Designing a nanobody against the cellobiose-specific PTS IIA component

Target sequence: MEGLELTCFQIISNVGGARSCFIEAIQQAKAKDFEKAQKSIEEGEAFFTEGHHAHAQLIQSEANGELSNITLLLIHAEDQLMSAEAFKILANEFIDVYKQIG

Starting nanobody (VHH) sequence: QLQLQESGPGLVKPSETLSLTCTVSGGSVSDFDYLWGWIRQPPGKGLEWIGHIYFLGFTEYNPSLENRVTISVDTSKNQFSLKLSSVTAADTAVYYCARLTFREVLRGDSGSGYRGQGTLVTVSS

This is the structural model for those sequences.
Amino acid sequence: MEGLELTCFQIISNVGGARSCFIEAIQQAKAKDFEKAQKSIEEGEAFFTEGHHAHAQLIQSEANGELSNITLLLIHAEDQLMSAEAFKILANEFIDVYKQIG
Amino acid sequence: QLQLQESGPGLVKPSETLSLTCTVSGGSVSDFDYLWGWIRQPPGKGLEWIGHIYFLGFTEYNPSLENRVTISVDTSKNQFSLKLSSVTAADTAVYYCARLTFREVLRGDSGSGYRGQGTLVTVSS
Repeated sequence: MEGLELTCFQIISNVGGARSCFIEAIQQAKAKDFEKAQKSIEEGEAFFTEGHHAHAQLIQSEANGELSNITLLLIHAEDQLMSAEAFKILANEFIDVYKQIG
Repeated sequence: QLQLQESGPGLVKPSETLSLTCTVSGGSVSDFDYLWGWIRQPPGKGLEWIGHIYFLGFTEYNPSLENRVTISVDTSKNQFSLKLSSVTAADTAVYYCARLTFREVLRGDSGSGYRGQGTLVTVSS
């Protein structure tokens, strides 16, 4: 696998893992297990940080002129980063909501 | 309702290629939240992850098998498949297809994914 394609999949994998953690945190909060929900948030944030580290390599590749073609994989890496950030925010909001109801 | 159904021959001769297909219903192999994998359990042993595929074509394989394994996806049929070449008696196992999350894969916990019922493949003359 070429270095750029590997970098894109490292973004996708880590932020996909982060999003999975944030989604699970919402379900744990729905079940009123707020301690597990918070642990899931923390795990998700760790993966999200790793996704941003990989994304920095993509930014460097563009600065070095190494992005010769835009591919579906590249676009997907960028859209998954945005999606995971949205779920991070929403998961924290849903936890707050579930703490107040019921 | 997500359902995963394994299909393929139950008996394979040594040195030939084991070929299985997983048909997905109640969900989509193109779902970007998931990876699609194969896991096996040899008689009397634990589960062994074989590999998985993301619908855009990226694959990861168990290093012990990577020289013999190919996993592919056909989004138009909502299926993914396993080919394991040059089989020996050691490849006799119950084979499961699975839906995995990125978190499960990142934790090294691919055995905890949602699995089909499994299909026994026996390698024998």

The target is the PTS system cellobiose-specific IIA component from the Terrabacteria group, or possibly one domain of it. The site is almost entirely helical. It combines hydrophobic target residues (F9, I12, F47, L73), small ones (S13, G16, S20) and larger polar or charged ones (R19, E24, E43, H76, Q80).

Every structure and binding effect described here comes from computation, not measurement. Numbering runs sequentially along each chain rather than by an antibody scheme. Each variant is made from and compared with the baseline, the best design so far, and all replacements are in the binder.

1. Q: What does Y54A in CDR2 do? A: The variant ranks worse and is dropped. Binder Y54 rests against target F9, I12 and H76 and hydrogen bonds to H76. Alanine has neither ring nor hydroxyl, which probably explains the loss, although the variant cannot be placed reliably on the target.

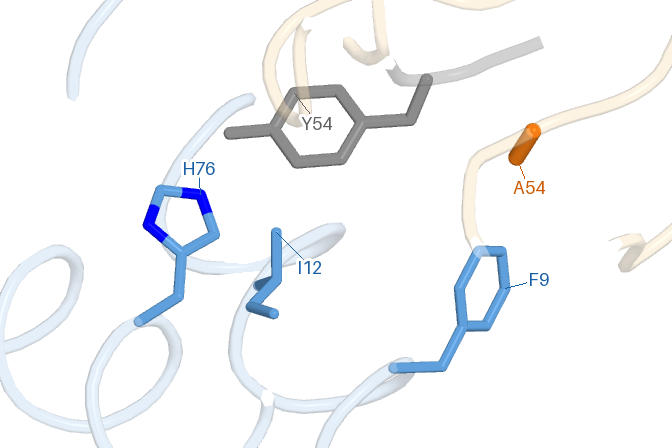
Y54A beside target F9, I12 and H76, with the old side chain gray, the new one orange and target residues blue. Only one of the repeated predictions is pictured each time, with dashes for its possible hydrogen bonds; a bond that most other predictions lack is treated as absent in the text.

2. Q: How does L56Q, also in CDR2, fare? A: Predicted binding is weaker, so leucine stays. Binder L56 lies against target H76, a contact that may suit a nonpolar side chain better than an amide. The variant's position is too uncertain to show what glutamine does instead.

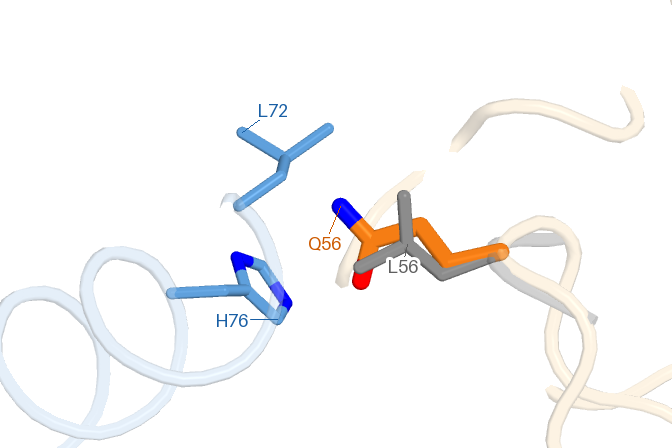
L56Q laid onto the baseline's pose, with target L72 and H76.

3. Q: What follows from L35F+S112A, in CDR1 and CDR3? A: The pair ranks worse and is not kept. Neither original residue touches the target consistently, and the variant has no dependable binding geometry, so contacts do not explain this result.

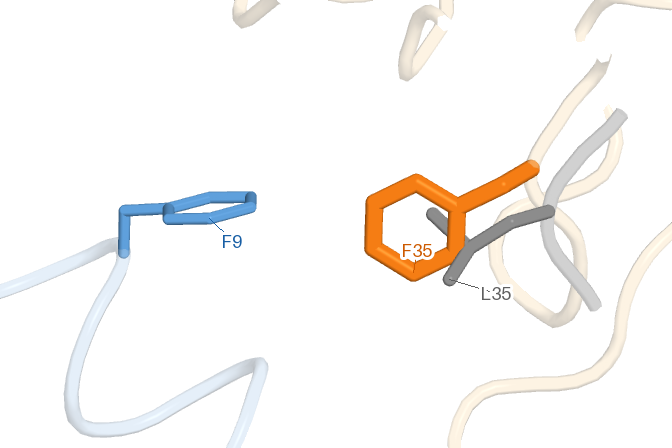
L35F with target F9.

4. Q: What is the effect of R107H in CDR3? A: The ranking is about the same, and arginine stays. Its salt bridge to target E43 gives way to a hydrogen bond and packing between histidine and the same glutamate, apparently a fair exchange.

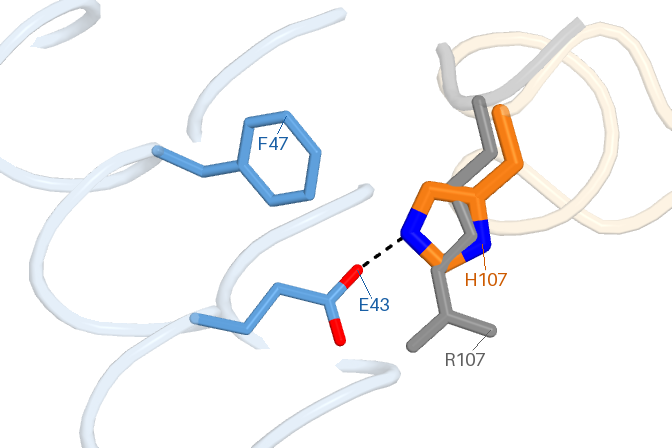
R107H with target E43 and F47.

5. Q: How does F102W+R103K in CDR3 compare? A: It is expected to be a stronger binder and becomes the baseline. Binder W102 keeps the phenylalanine's contacts with target I12, S13 and G16 and also reaches F9. Binder K103, like arginine, touches target C21 and forms a salt bridge with E24. The larger ring may help, but this variant does not separate the replacements.

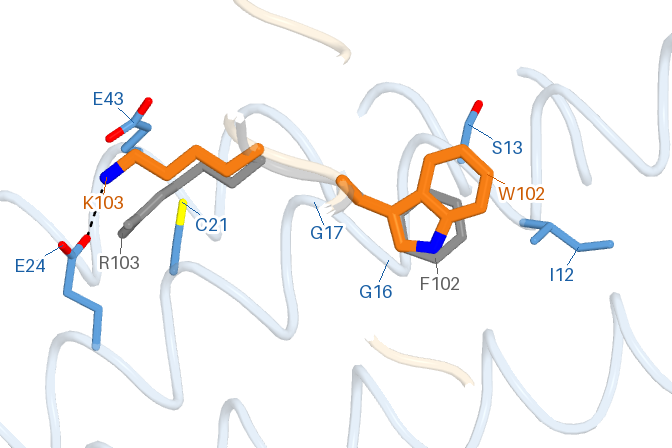
F102W+R103K with target I12, S13, G16, G17, C21, E24 and E43.

6. Q: What happens with K103R+L106R in CDR3? A: Predicted binding is essentially unchanged, and the baseline stands. Binder R103 forms its salt bridge with target E43 instead of E24, adding a hydrogen bond to S40 and a backbone one to S20. Binder R106 keeps the leucine's contacts with target S13 and F47 and hydrogen bonds to N14. Binder W102 gains a backbone hydrogen bond to target S20 but leaves F9, so gains and losses may cancel.

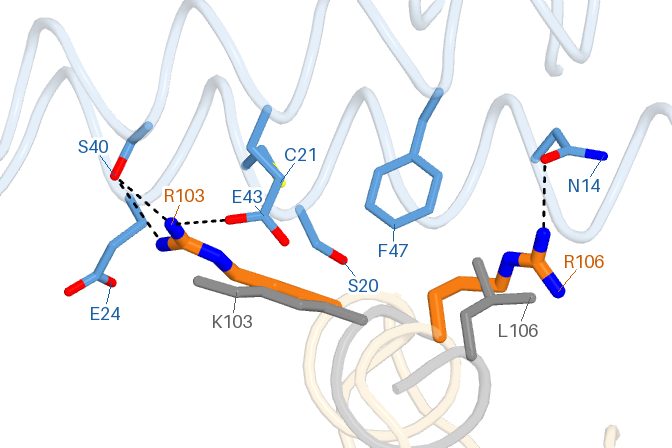
K103R+L106R with target N14, S20, C21, E24, S40, E43 and F47.

7. Q: What does F32S in CDR1 do? A: The variant ranks far better and is the new baseline. Binder F32 leans on target H76 and Q80, whereas serine hydrogen bonds to R19 and Q80, with a backbone bond to R19 as well. Binder F55 now meets target H76, and binder K103 gains a backbone hydrogen bond to target S20. A small polar residue seems to fit this polar patch better than a ring.

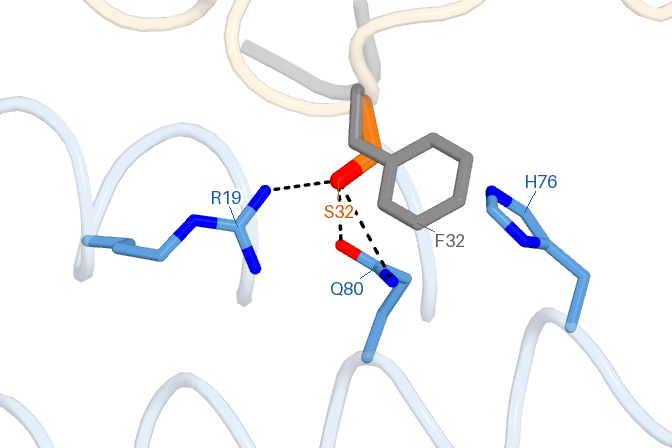
F32S with target R19, H76 and Q80.

8. Q: How does S32Y fare at the same position? A: Predicted binding is far weaker, so serine stays. Tyrosine keeps the backbone bond to target R19 but trades serine's other hydrogen bonds for packing against H76 and Q80. The contacts just gained by binder F55 and K103 disappear, as does that of binder R107 with target F47. A hydroxyl apparently cannot make up for aromatic bulk here.

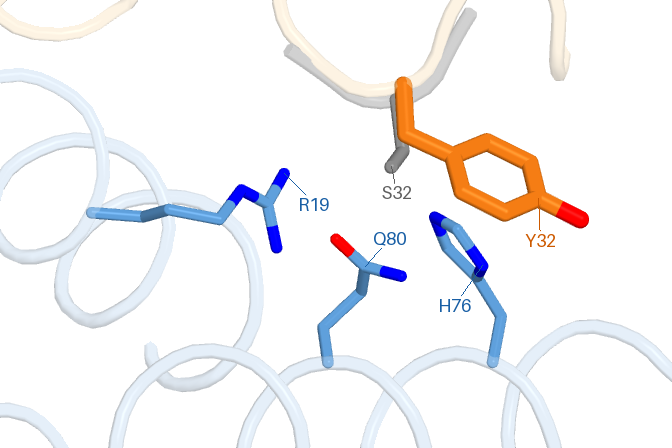
S32Y with target R19, H76 and Q80.

9. Q: What is the effect of L106Y in CDR3? A: It ranks far worse and is discarded. Tyrosine touches target S13 and F47 as leucine does, reaches N14, and hydrogen bonds to S13 and N14. However, binder K103 loses its backbone bond to target S20, and binder R107 leaves target F47. The rigid ring may make its own contacts at its neighbors' expense.

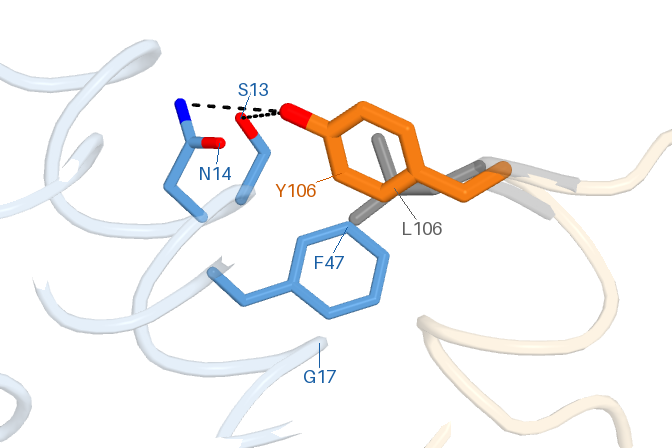
L106Y with target S13, N14, G17 and F47.

10. Q: What follows from F58I+W102F, in CDR2 and CDR3? A: This is expected to be a much weaker binder, and neither replacement is kept. Binder I58 retains target M1 and F9 but exchanges L73 for E5. Binder F102 keeps the tryptophan's packing partners without its backbone bond to target S20. Binder Y54 and L56 gain packing, but a hydrogen bond from binder S32 to target R19 goes, along with the links from binder K103 to target S20 and E43. Either replacement could be responsible.

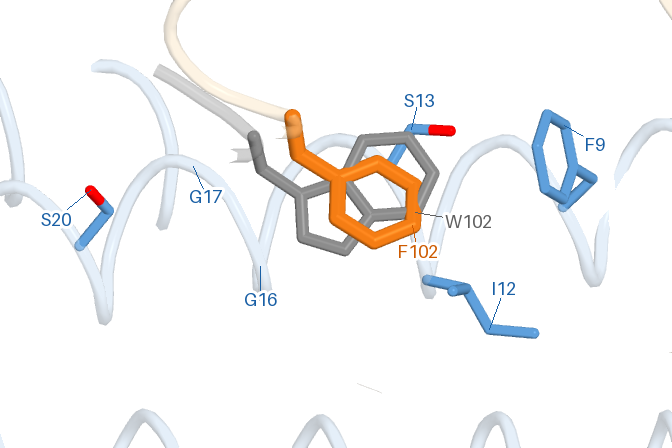
W102F with target F9, I12, S13, G16, G17 and S20.

11. Q: What does W102F do alone? A: It ranks far worse, so tryptophan stays. Phenylalanine loses target F9 and the backbone bond to S20. Despite some new contacts elsewhere, binder S32 and K103 lose the same polar links as in variant 10. This replacement is enough for a large drop, suggesting that tryptophan helps seat both CDR1 and CDR3.

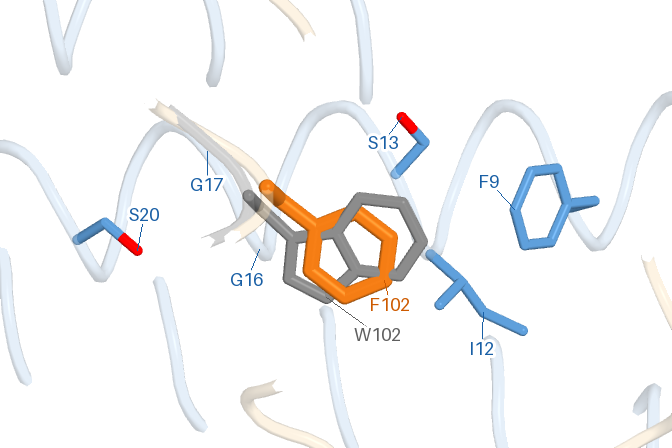
W102F alone, with target F9, I12, S13, G16, G17 and S20.

12. Q: How does D33N in CDR1 compare? A: Predicted binding is stronger, and the replacement joins the baseline. The salt bridge to target R19 becomes a neutral hydrogen bond, which does not itself explain the gain. One possibility is that an amide sheds water more easily than a carboxylate on entering the interface.

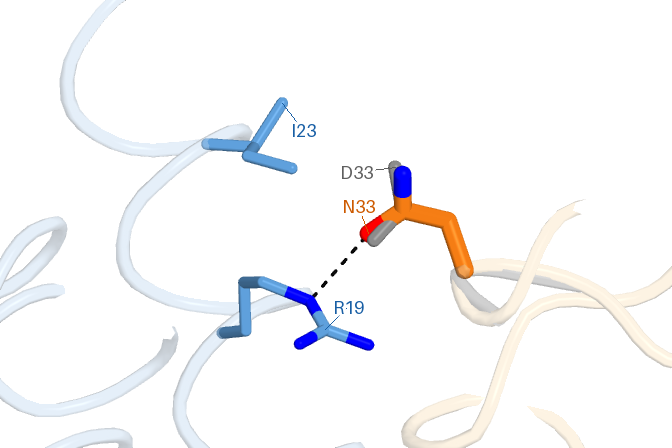
D33N with target R19 and I23.

13. Q: What happens with Y54D in CDR2? A: The variant ranks far worse and is set aside. In the baseline, tyrosine sits against target I12 and H76 and hydrogen bonds to H76. No trustworthy arrangement emerges with aspartate, whose short, charged side chain is probably a poor match for this partly hydrophobic surface.

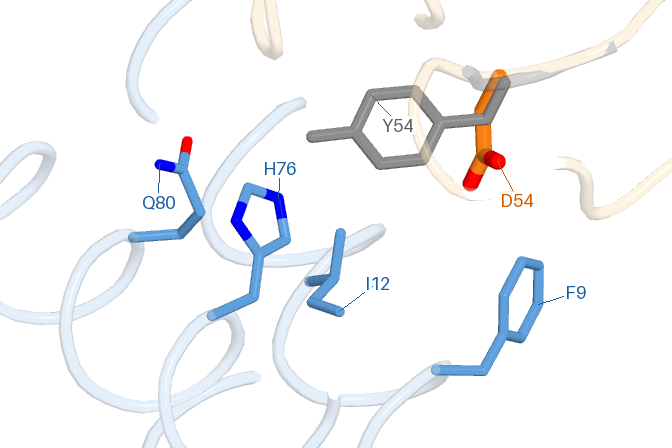
Y54D laid onto the baseline's pose, with target F9, I12, H76 and Q80.

14. Q: How does F58I+K103R, in CDR2 and CDR3, fare? A: It is expected to be a weaker binder, so the baseline holds. Binder F58 spans target M1, E5, F9 and L73, while isoleucine reaches only F9. Binder R103 keeps target C21 and E43 but loses the lysine's bonds to S20 and E24, and binder W102 and R107 also lose contacts. Either replacement may contribute.

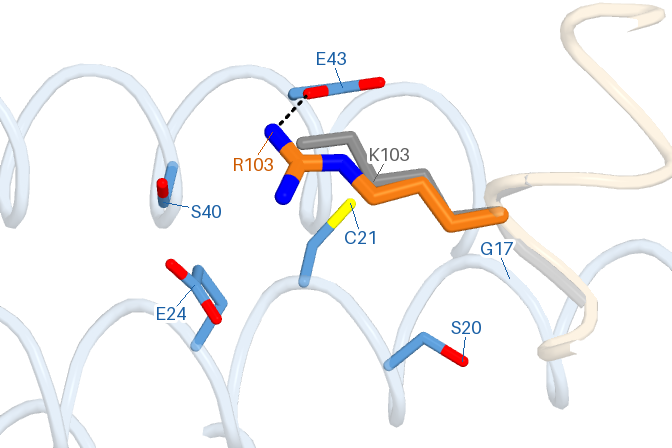
K103R with target G17, S20, C21, E24, S40 and E43.

15. Q: What is the effect of Y54N+T101F, in CDR2 and CDR3? A: Predicted binding is far weaker, and the pair is dropped. Asparagine removes the ring that meets target I12 and H76, while phenylalanine adds bulk where binder T101 only grazes target S20. The modelled complex is unreliable. The loss fits the other replacements of binder Y54, but T101F may share in it.

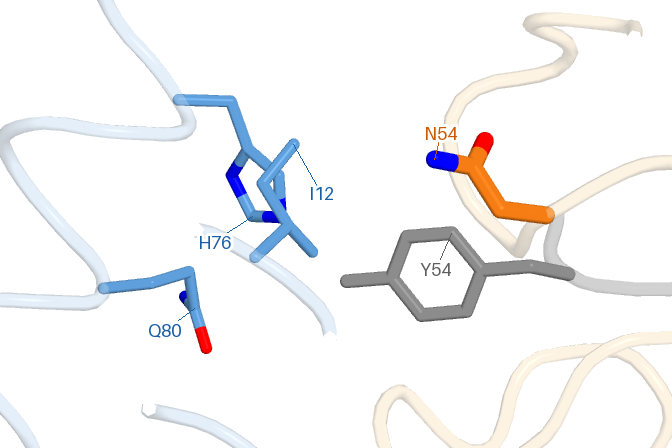
Y54N with target I12, H76 and Q80.

16. Q: What does W102L in CDR3 do? A: It ranks far worse, and tryptophan remains. Leucine touches target F9, S13 and G16 but loses I12 and the backbone bond to S20. Although binder L35, Y54 and L56 gain packing, binder S32 loses its hydrogen bonds to target R19 and Q80. As with phenylalanine, a smaller residue here seems to unsettle CDR1.

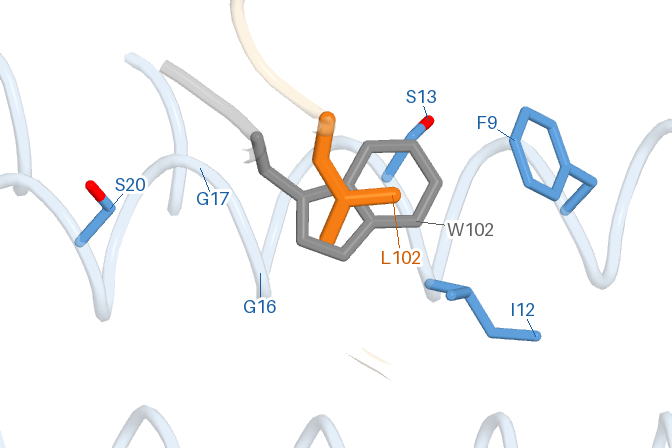
W102L with target F9, I12, S13, G16, G17 and S20.

The best design overall carries F32S+D33N+F102W+R103K. It ranks far better than the starting nanobody, and its interface is predicted with confidence.

Final sequence: QLQLQESGPGLVKPSETLSLTCTVSGGSVSDSNYLWGWIRQPPGKGLEWIGHIYFLGFTEYNPSLENRVTISVDTSKNQFSLKLSSVTAADTAVYYCARLTWKEVLRGDSGSGYRGQGTLVTVSS

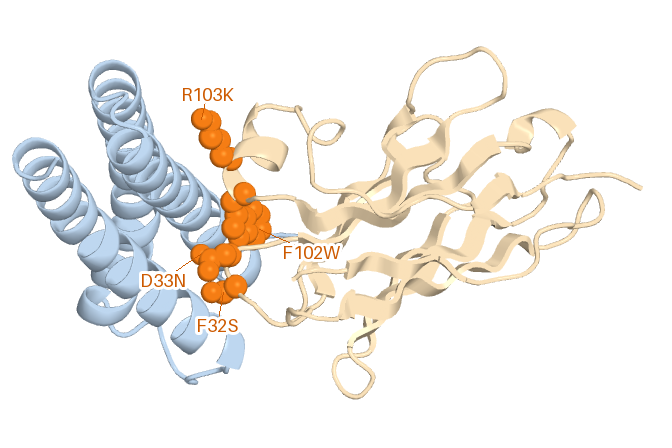
The final complex, with the target pale blue, the binder pale orange and the side chains that differ from the start as orange spheres.

Against this target, the predictions favor aromatic anchors at binder positions 54 and 102. Tyrosine at 54 supplies a ring for target I12 and H76 and a hydrogen bond to H76. Tryptophan at 102 covers the target helix along F9, I12, S13 and G16. Beside target R19 and Q80, they favor compact, neutral polar residues: serine at binder position 32 and asparagine at 33.

Around these, the favored design keeps hydrophobic side chains, with binder F55 and L56 on target H76, binder F58 on target F9 and L73, and binder L106 on target F47. Positively charged binder K103 and R107 meet the acidic patch of target E24 and E43, though histidine does about as well at 107. Binder F55 is never varied, and positions 58 and 103 change only alongside others, so their preferences are less certain.

The predictions argue against rings at binder position 32, tyrosine at 106, glutamine at 56, and smaller residues at 54 or 102. They also favor judging a replacement by the whole interface, since new contacts at one position can come with losses elsewhere.